The target is a bacterial protein containing a gamma-butyrobetaine hydroxylase-like N-terminal domain. The site considered here combines the start of its chain with nearby loops, strands and a helix, offering a mix of aromatic, aliphatic and polar groups.

Target sequence: MFWDKLKPSTNEPKPISVDLSPTFAIQVTWDDWATSRVPAAKLRLECPCAACVDEWTGARLIDPTRISPDVRPVGMEPVGNYAVQIRWSDGHETGLYSWRQLRTYVEG

The binder is an 82-residue minibinder with three helices.

Starting sequence: SMTLRELIRQYRRDARGYRRNARRSPRAAILVMEDLLYYLEKARELGGDSPEAREFMREIERELEDVYEIYEELVREHERRQ

This is the structural model for those sequences.
């Protein structure tokens, strides 16, 4: 089977709270007491969707000079056990941000 | 700790969006398949070889097949545009 090569999604550590703010696109508190904090413009630039990343080459398709420094989240919806969808003030809404990706913003 | 029946209820809530999310991109389809694999692993852990666990695992495997077809269609569509 094709999926025999895939790893099951695991969310350990697990998110226990998520906060959207104008200062942070997202702040995630994890069950191991770590937090991920990522500025809105940074997270927007790291959107993983097909309009922002060439899925075949991995190249970033976003010109960073075209993303407003004032970009902010306007909505969020959890998706399964593995991701969150974020809608942005610039109208961009196609990004699914996996908990795996969001965990990478923990410093330490 | 979670029971098999609680896991099935959680799965069915999440699964309502799987195909829609898989259609967003090949990457999104892969993420959905990884979540389905999580549910397969938990189903075996919580229910072992029970008839209820086996039936649930078959349900998950059918969804895996459906999402894989979505993934393949997205890949074929990309190849036609080359």
């Amino acid at each position: 089977m094709f999926w025999d090569k895939l790893k099951p999604s695991t969310n350990e550590p697990k998110p226990i709270s998520v906060d959207l703010s104008p200062t942070f696109a997202i702040q995630v508190t994890w069950d191991d007491w770590a937090t991920s904090r990522v500025p809105a413009a940074k997270l927007r630039l790291e959107c993983p969707c097909a309009a922002c990343v060439d899925e075949w080459t991995g190249a970033r398709l976003i010109d960073p000079t075209r993303i407003s420094p004032d970009v902010r989240p306007v909505g969020m919806e959890p998706v399964g056990n593995y991701a969150v969808q974020i809608r942005w003030s610039d109208g961009h809404e196609t990004g699914l941000y996996s908990w795996r990706q969001l965990r990478t913003y923990v410093e330490g | 700790s979670m029971t098999l029946r609680e896991l099935i209820r959680q799965y069915r809530r999440d699964a309502r969006g799987y195909r829609r999310n898989a259609r967003r991109s090949p990457r999104a389809a892969i993420l959905v398949m990884e979540d389905l694999l999580y549910y397969l692993e938990k189903a075996r852990e919580l229910g072992g070889d029970s008839p209820e666990a086996r039936e649930f695992m078959r349900e998950i495997e059918r969804e895996l097949e459906d999402v894989y077809e979505i993934y393949e269609e997205l890949v074929r569509e990309h190849e036609r545009r080359q």

All structures and outcomes below are computed rather than measured, so treat them as plausible but untested. Each variant makes one swap in the incumbent, the best design so far. The first incumbent is the starting design, which cannot be placed reliably on the target.

## V75Y in helix 3

V75Y leaves predicted binding essentially unchanged. Tyrosine offers a larger surface than valine and a hydroxyl, but neither version docks reliably, so there is no contact to interpret. The starting design stays.

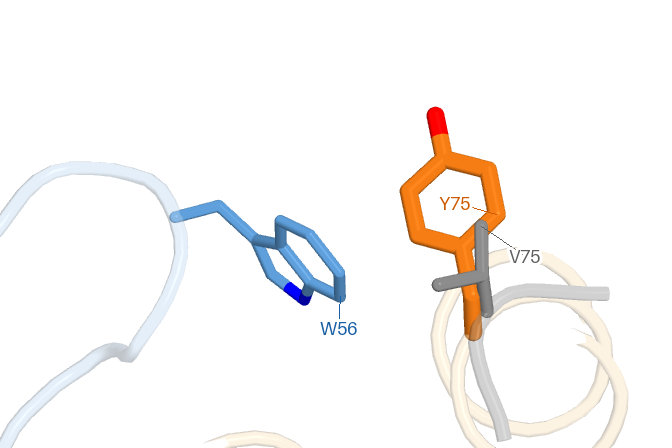
V75Y is shown with target W56, with the old side chain in gray, the new one in orange and the target residue in blue. The close-ups each come from a single predicted structure, whose polar contacts are dashed; the text counts only contacts that most of the models share.

## Y38D in helix 2

Y38D is predicted to be tolerated, without a gain. Trading an aromatic ring for a short acid is a drastic chemical change, yet the binder's placement stays uncertain, and the swap is set aside.

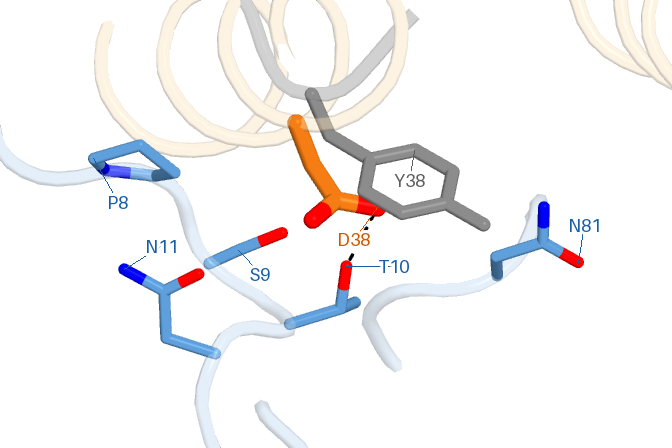
Y38D is shown with target P8, S9, T10, N11 and N81.

## L64I in helix 3

L64I performs about as well as the incumbent in silico. The isoleucine, which branches closer to the backbone than leucine, rests against target W3. That contact brings no overall advantage, so leucine stays.

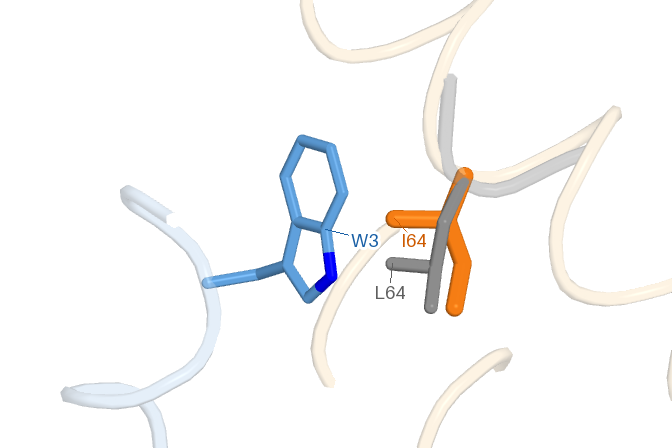
L64I appears beside target W3.

## V32M in helix 2

With V32M, predicted binding is unchanged. Methionine is longer and more flexible than valine, but the binder has no well-defined position with either, and the swap is not kept.

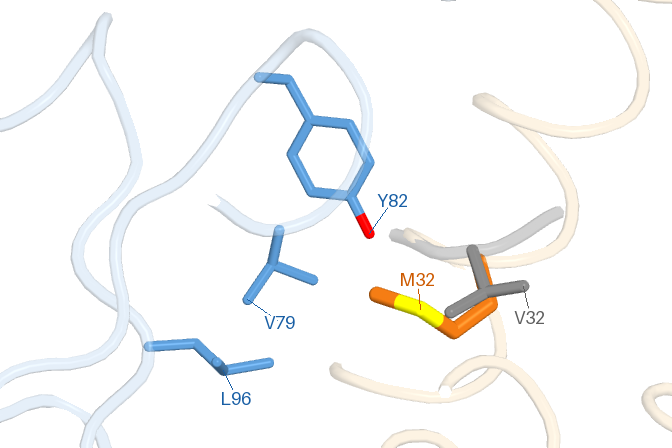
V32M is drawn with target V79, Y82 and L96.

## E65Y in helix 3

E65Y is predicted to be neutral. Replacing a negative charge with an aromatic ring leaves the docking unresolved, and the starting design remains the incumbent.

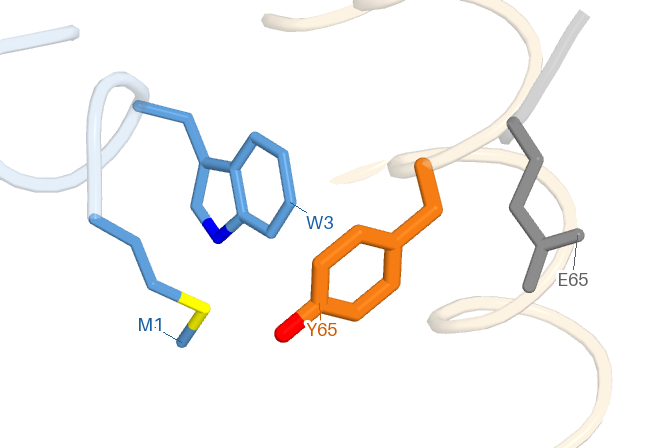
E65Y is shown with target M1 and W3.

## E34A in helix 2

E34A underperforms in silico. Alanine removes a carboxylate capable of salt bridges and hydrogen bonds, but with neither design reliably docked, contacts cannot explain the loss at this stage. Glutamate stays.

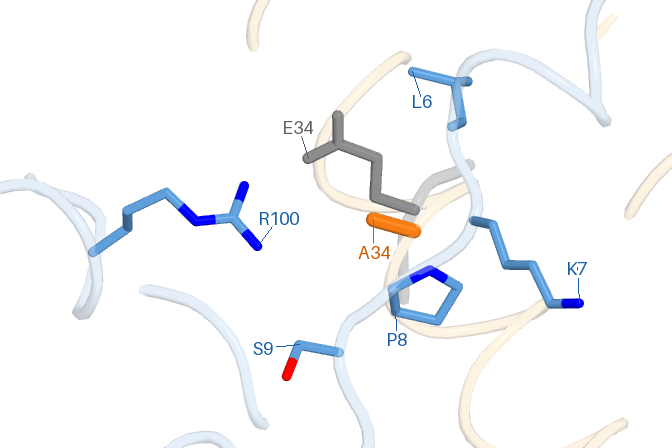
E34A appears with target L6, K7, P8, S9 and R100.

## L37Y in helix 2

L37Y is predicted to be damaging and is dropped. Tyrosine may be too bulky or too polar for this position, although there is no dependable model of either complex to check that against.

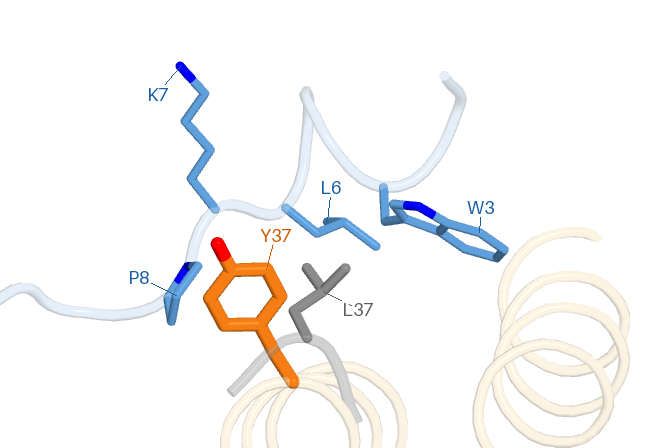
L37Y is drawn with target W3, L6, K7 and P8.

## L40R in helix 2

L40R outperforms the starting design in silico and becomes the incumbent. The binder now takes up a defined position, yet the arginine only grazes target W3 and D4. Its positive charge may complement D4, or removing a hydrophobic side chain may discourage competing arrangements. Such light contact does not settle the reason.

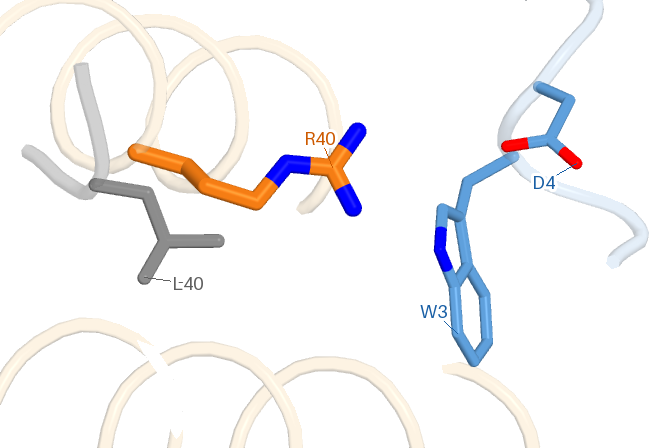
L40R is shown with target W3 and D4.

## H78F in helix 3

Predicted binding is reduced by H78F. In the incumbent, the histidine lies against target W56 and forms a hydrogen bond with it. Phenylalanine keeps a ring but lacks the polar nitrogens, and the variant no longer docks reliably. A smaller, polar ring seems to suit this spot, and histidine stays.

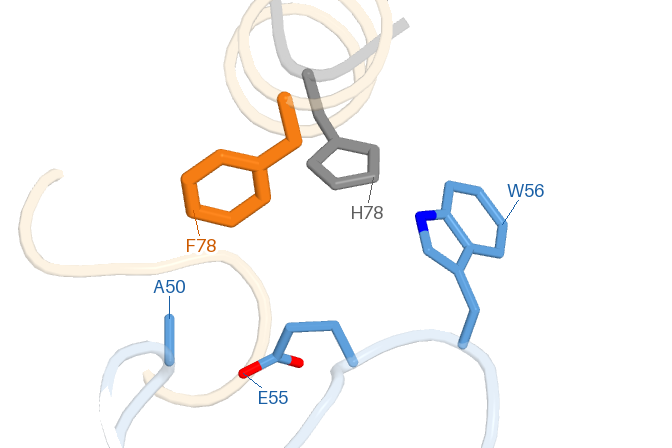
H78F appears with target A50, E55 and W56.

## L31V in helix 2

L31V is predicted to destabilize the complex. Leucine sits against target Y82, whereas with valine the binder's placement becomes uncertain. Valine may be too short to reach the ring, and it is also less favorable in a helix. Leucine is retained.

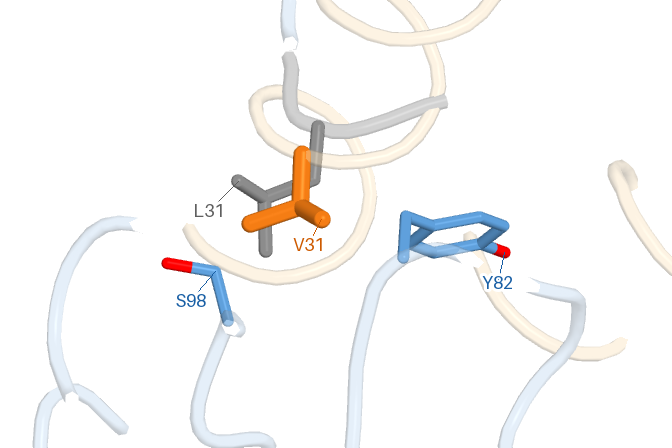
L31V is drawn with target Y82 and S98.

## R24L in helix 1

R24L is predicted to be tolerated but no better, so it is not carried forward. Leucine preserves the arginine's contact with target L96 and gives up its hydrogen bond to target Q85. Meanwhile, binder N21 meets target L96, and binder D35 gains a hydrogen bond to target N81. The gains and the loss may roughly cancel.

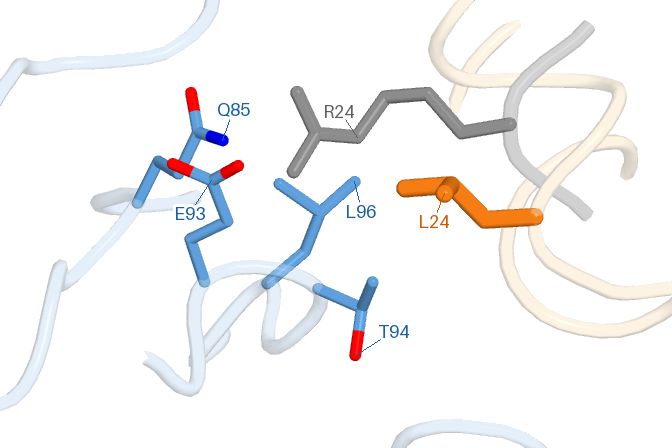
R24L is shown with target Q85, E93, T94 and L96.

## P26A in helix 2

P26A greatly improves predicted binding and joins L40R in the incumbent. Proline only brushes target E55, while alanine makes a backbone hydrogen bond to it and nestles against target W56. Proline has no amide hydrogen to donate, so freeing this backbone group at the start of the helix is a likely source of the gain.

Elsewhere, binder N21 and D35 gain packing with target L96 and N81, respectively. Binder H78 loses its hydrogen bond to target W56, which suggests that this bond is dispensable in the new arrangement.

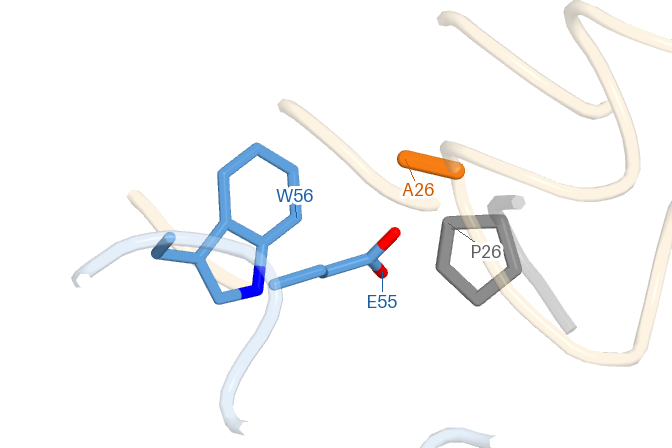
P26A appears with target E55 and W56.

## A28L in helix 2

A28L is predicted to be advantageous, and the incumbent now carries it with L40R and P26A. Alanine makes no consistent contact, but the longer leucine reaches target L96, pairing two hydrophobic side chains. Hydrogen bonds also appear from binder N21 to target Y82 and from binder D35 and Y39 to target N81, while binder R24 stops resting on target L96. Filling this space may seat the neighboring polar groups better.

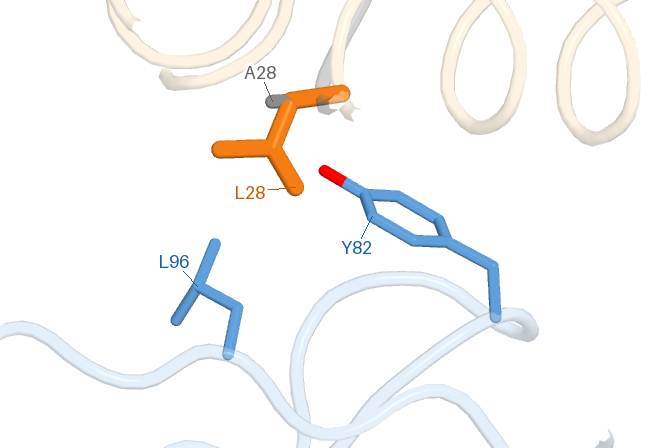
A28L is drawn with target Y82 and L96.

## D35K in helix 2

D35K is predicted to be severely damaging. The aspartate forms hydrogen bonds with target S9 and with both the side chain and backbone of target N81, while fitting against N81 and Y82. With lysine, the binder has no dependable placement. A long, positive side chain cannot accept hydrogen bonds as a carboxylate does, so the swap probably dismantles this network. Aspartate stays.

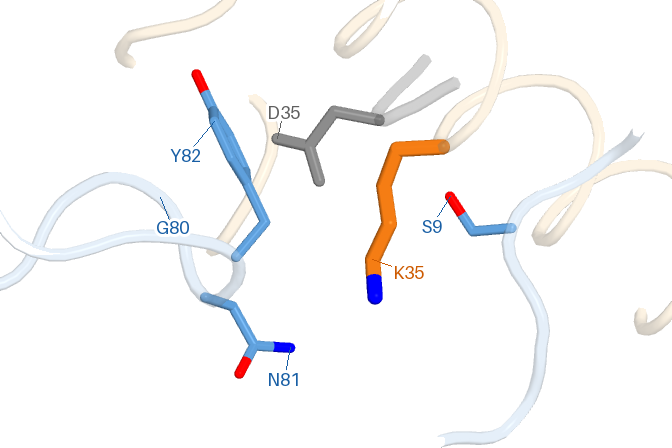
D35K is shown with target S9, G80, N81 and Y82.

## L28R in helix 2

L28R underperforms by a wide margin in silico and is discarded. Arginine still touches target L96 and adds a hydrogen bond to the backbone of target T94, while binder D14 gains one to the backbone of target N81. However, binder R24 loses its own bond to that T94 backbone, binder N21 loses its bond to target Y82, and binder L31 parts from target S98. The new arginine may compete with R24 and shift its neighbors, so judge an added hydrogen bond alongside what it displaces.

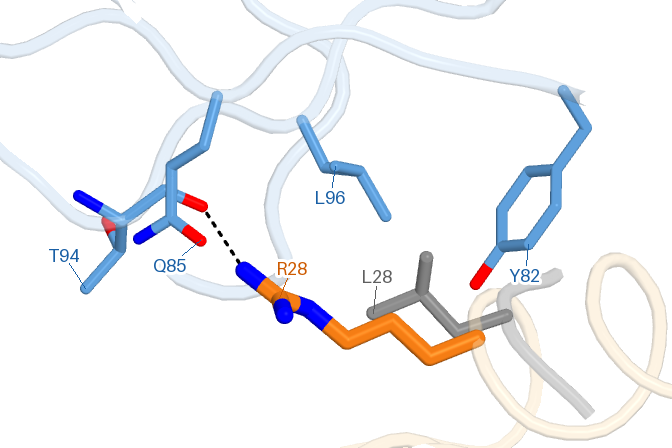
L28R appears with target Y82, Q85, T94 and L96.

## N21G in helix 1

Predicted binding is sharply reduced by N21G. Asparagine forms a hydrogen bond with target Y82, whereas glycine makes no lasting contact. The losses spread: binder Q10 and R27 give up hydrogen bonds to target N81 and the target L96 backbone, respectively, and binder L31 leaves target S98. Both the missing side chain and glycine's tendency to loosen helices could contribute. Asparagine is retained.

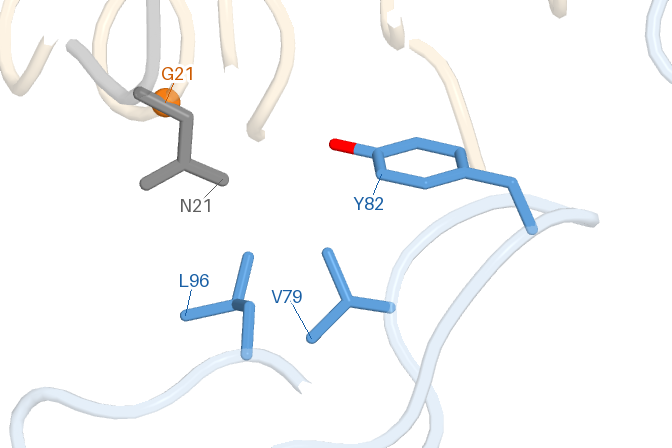
N21G is drawn with target V79, Y82 and L96.

## E65Q in helix 3

E65Q leaves predicted binding about the same, and the incumbent stands. Glutamate and glutamine have similar shapes and both lie against target W3, suggesting that this contact does not depend on the charge.

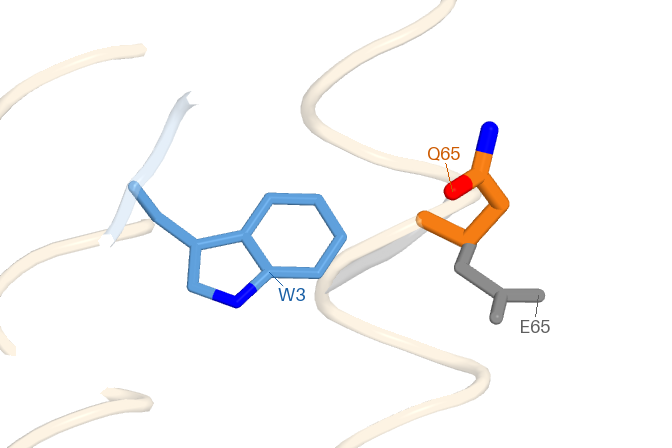
E65Q is shown beside target W3.

## L37I in helix 2

L37I is predicted to be tolerated, with no advantage to carry forward. Both isomers contact target W3, L6 and P8. Together with the earlier L37Y result, obtained in the starting design, this suggests that the patch prefers a medium-sized aliphatic side chain but is indifferent to its branching.

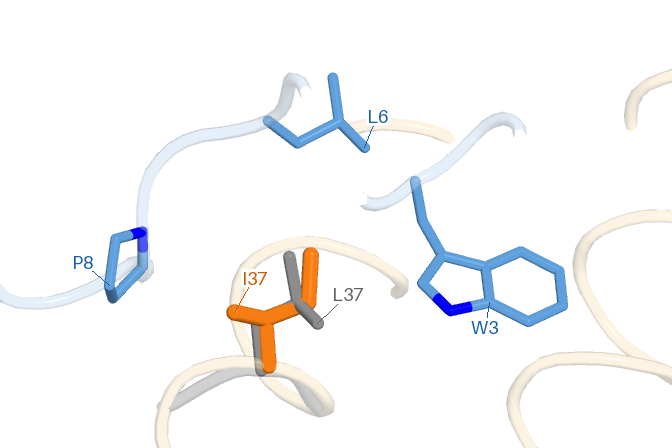
L37I appears with target W3, L6 and P8.

## Y38T in helix 2

Y38T roughly matches the incumbent in silico and is not adopted. Tyrosine rests on target T10 and N81. Threonine keeps the T10 contact and forms hydrogen bonds with the side chain and backbone of target S9, while binder Y39 and E41 gain packing with target N81 and T10, respectively. In exchange, binder E34 and D35 lose hydrogen bonds to S9, and E34 leaves target K7. The interface appears to trade one set of contacts for another of similar value.

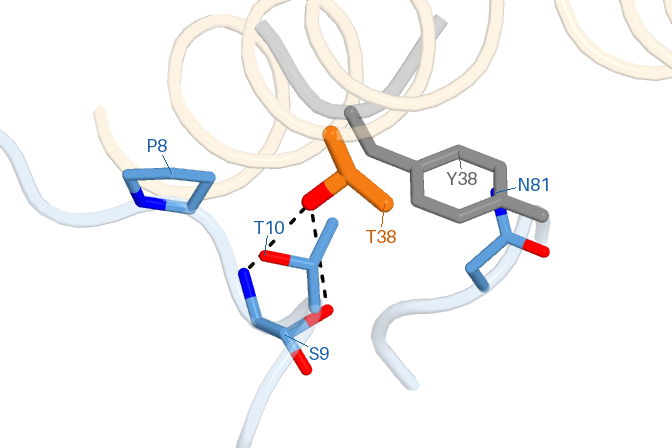
Y38T is drawn with target P8, S9, T10 and N81.

## The resulting design and the target's preferences

The best design combines L40R, P26A and A28L. It far outperforms the starting design in silico, and its interface is predicted with confidence.

Final sequence: SMTLRELIRQYRRDARGYRRNARRSARLAILVMEDLLYYREKARELGGDSPEAREFMREIERELEDVYEIYEELVREHERRQ

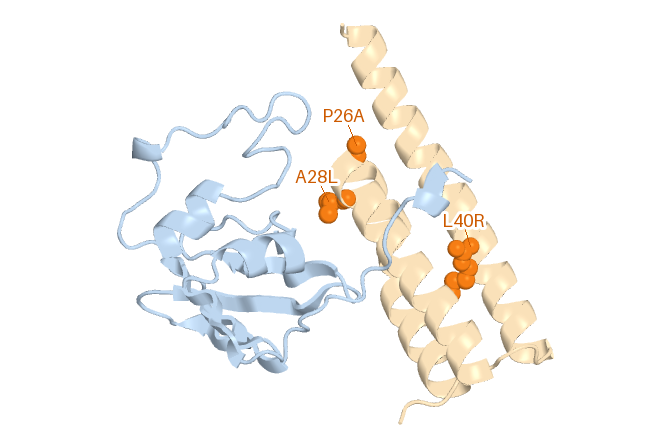
The whole final complex is shown with the target in pale blue, the binder in pale orange and the side chains from L40R, P26A and A28L as orange spheres.

The predictions favor a binder whose second helix carries most of the interface. At its start, they favor alanine over proline at position 26, allowing a backbone hydrogen bond to target E55 and contact with W56. Aliphatic side chains of sufficient reach follow: L28 on target L96, L31 on target Y82 and S98, and leucine or isoleucine at 37 on target W3, L6 and P8. At the fringe, arginine is preferred to leucine at 40, for unclear reasons.

Polar partners are favored alongside this packing. Binder D35 supplies a short acid for target S9 and N81, and binder N21 an amide for target Y82. In the final model, binder E34 forms a salt bridge with target R100, a possible reason for the earlier cost of alanine there. Helix 3 covers target F2 and W3 through L64, E65, Y68 and Y71, with some latitude at 64 and 65, and places H78 against target W56.

The predictions argue most strongly against lysine at binder position 35, arginine at 28 and glycine at 21. They also disfavor shortening L31 or E34, putting tyrosine at 37, and replacing H78 with phenylalanine.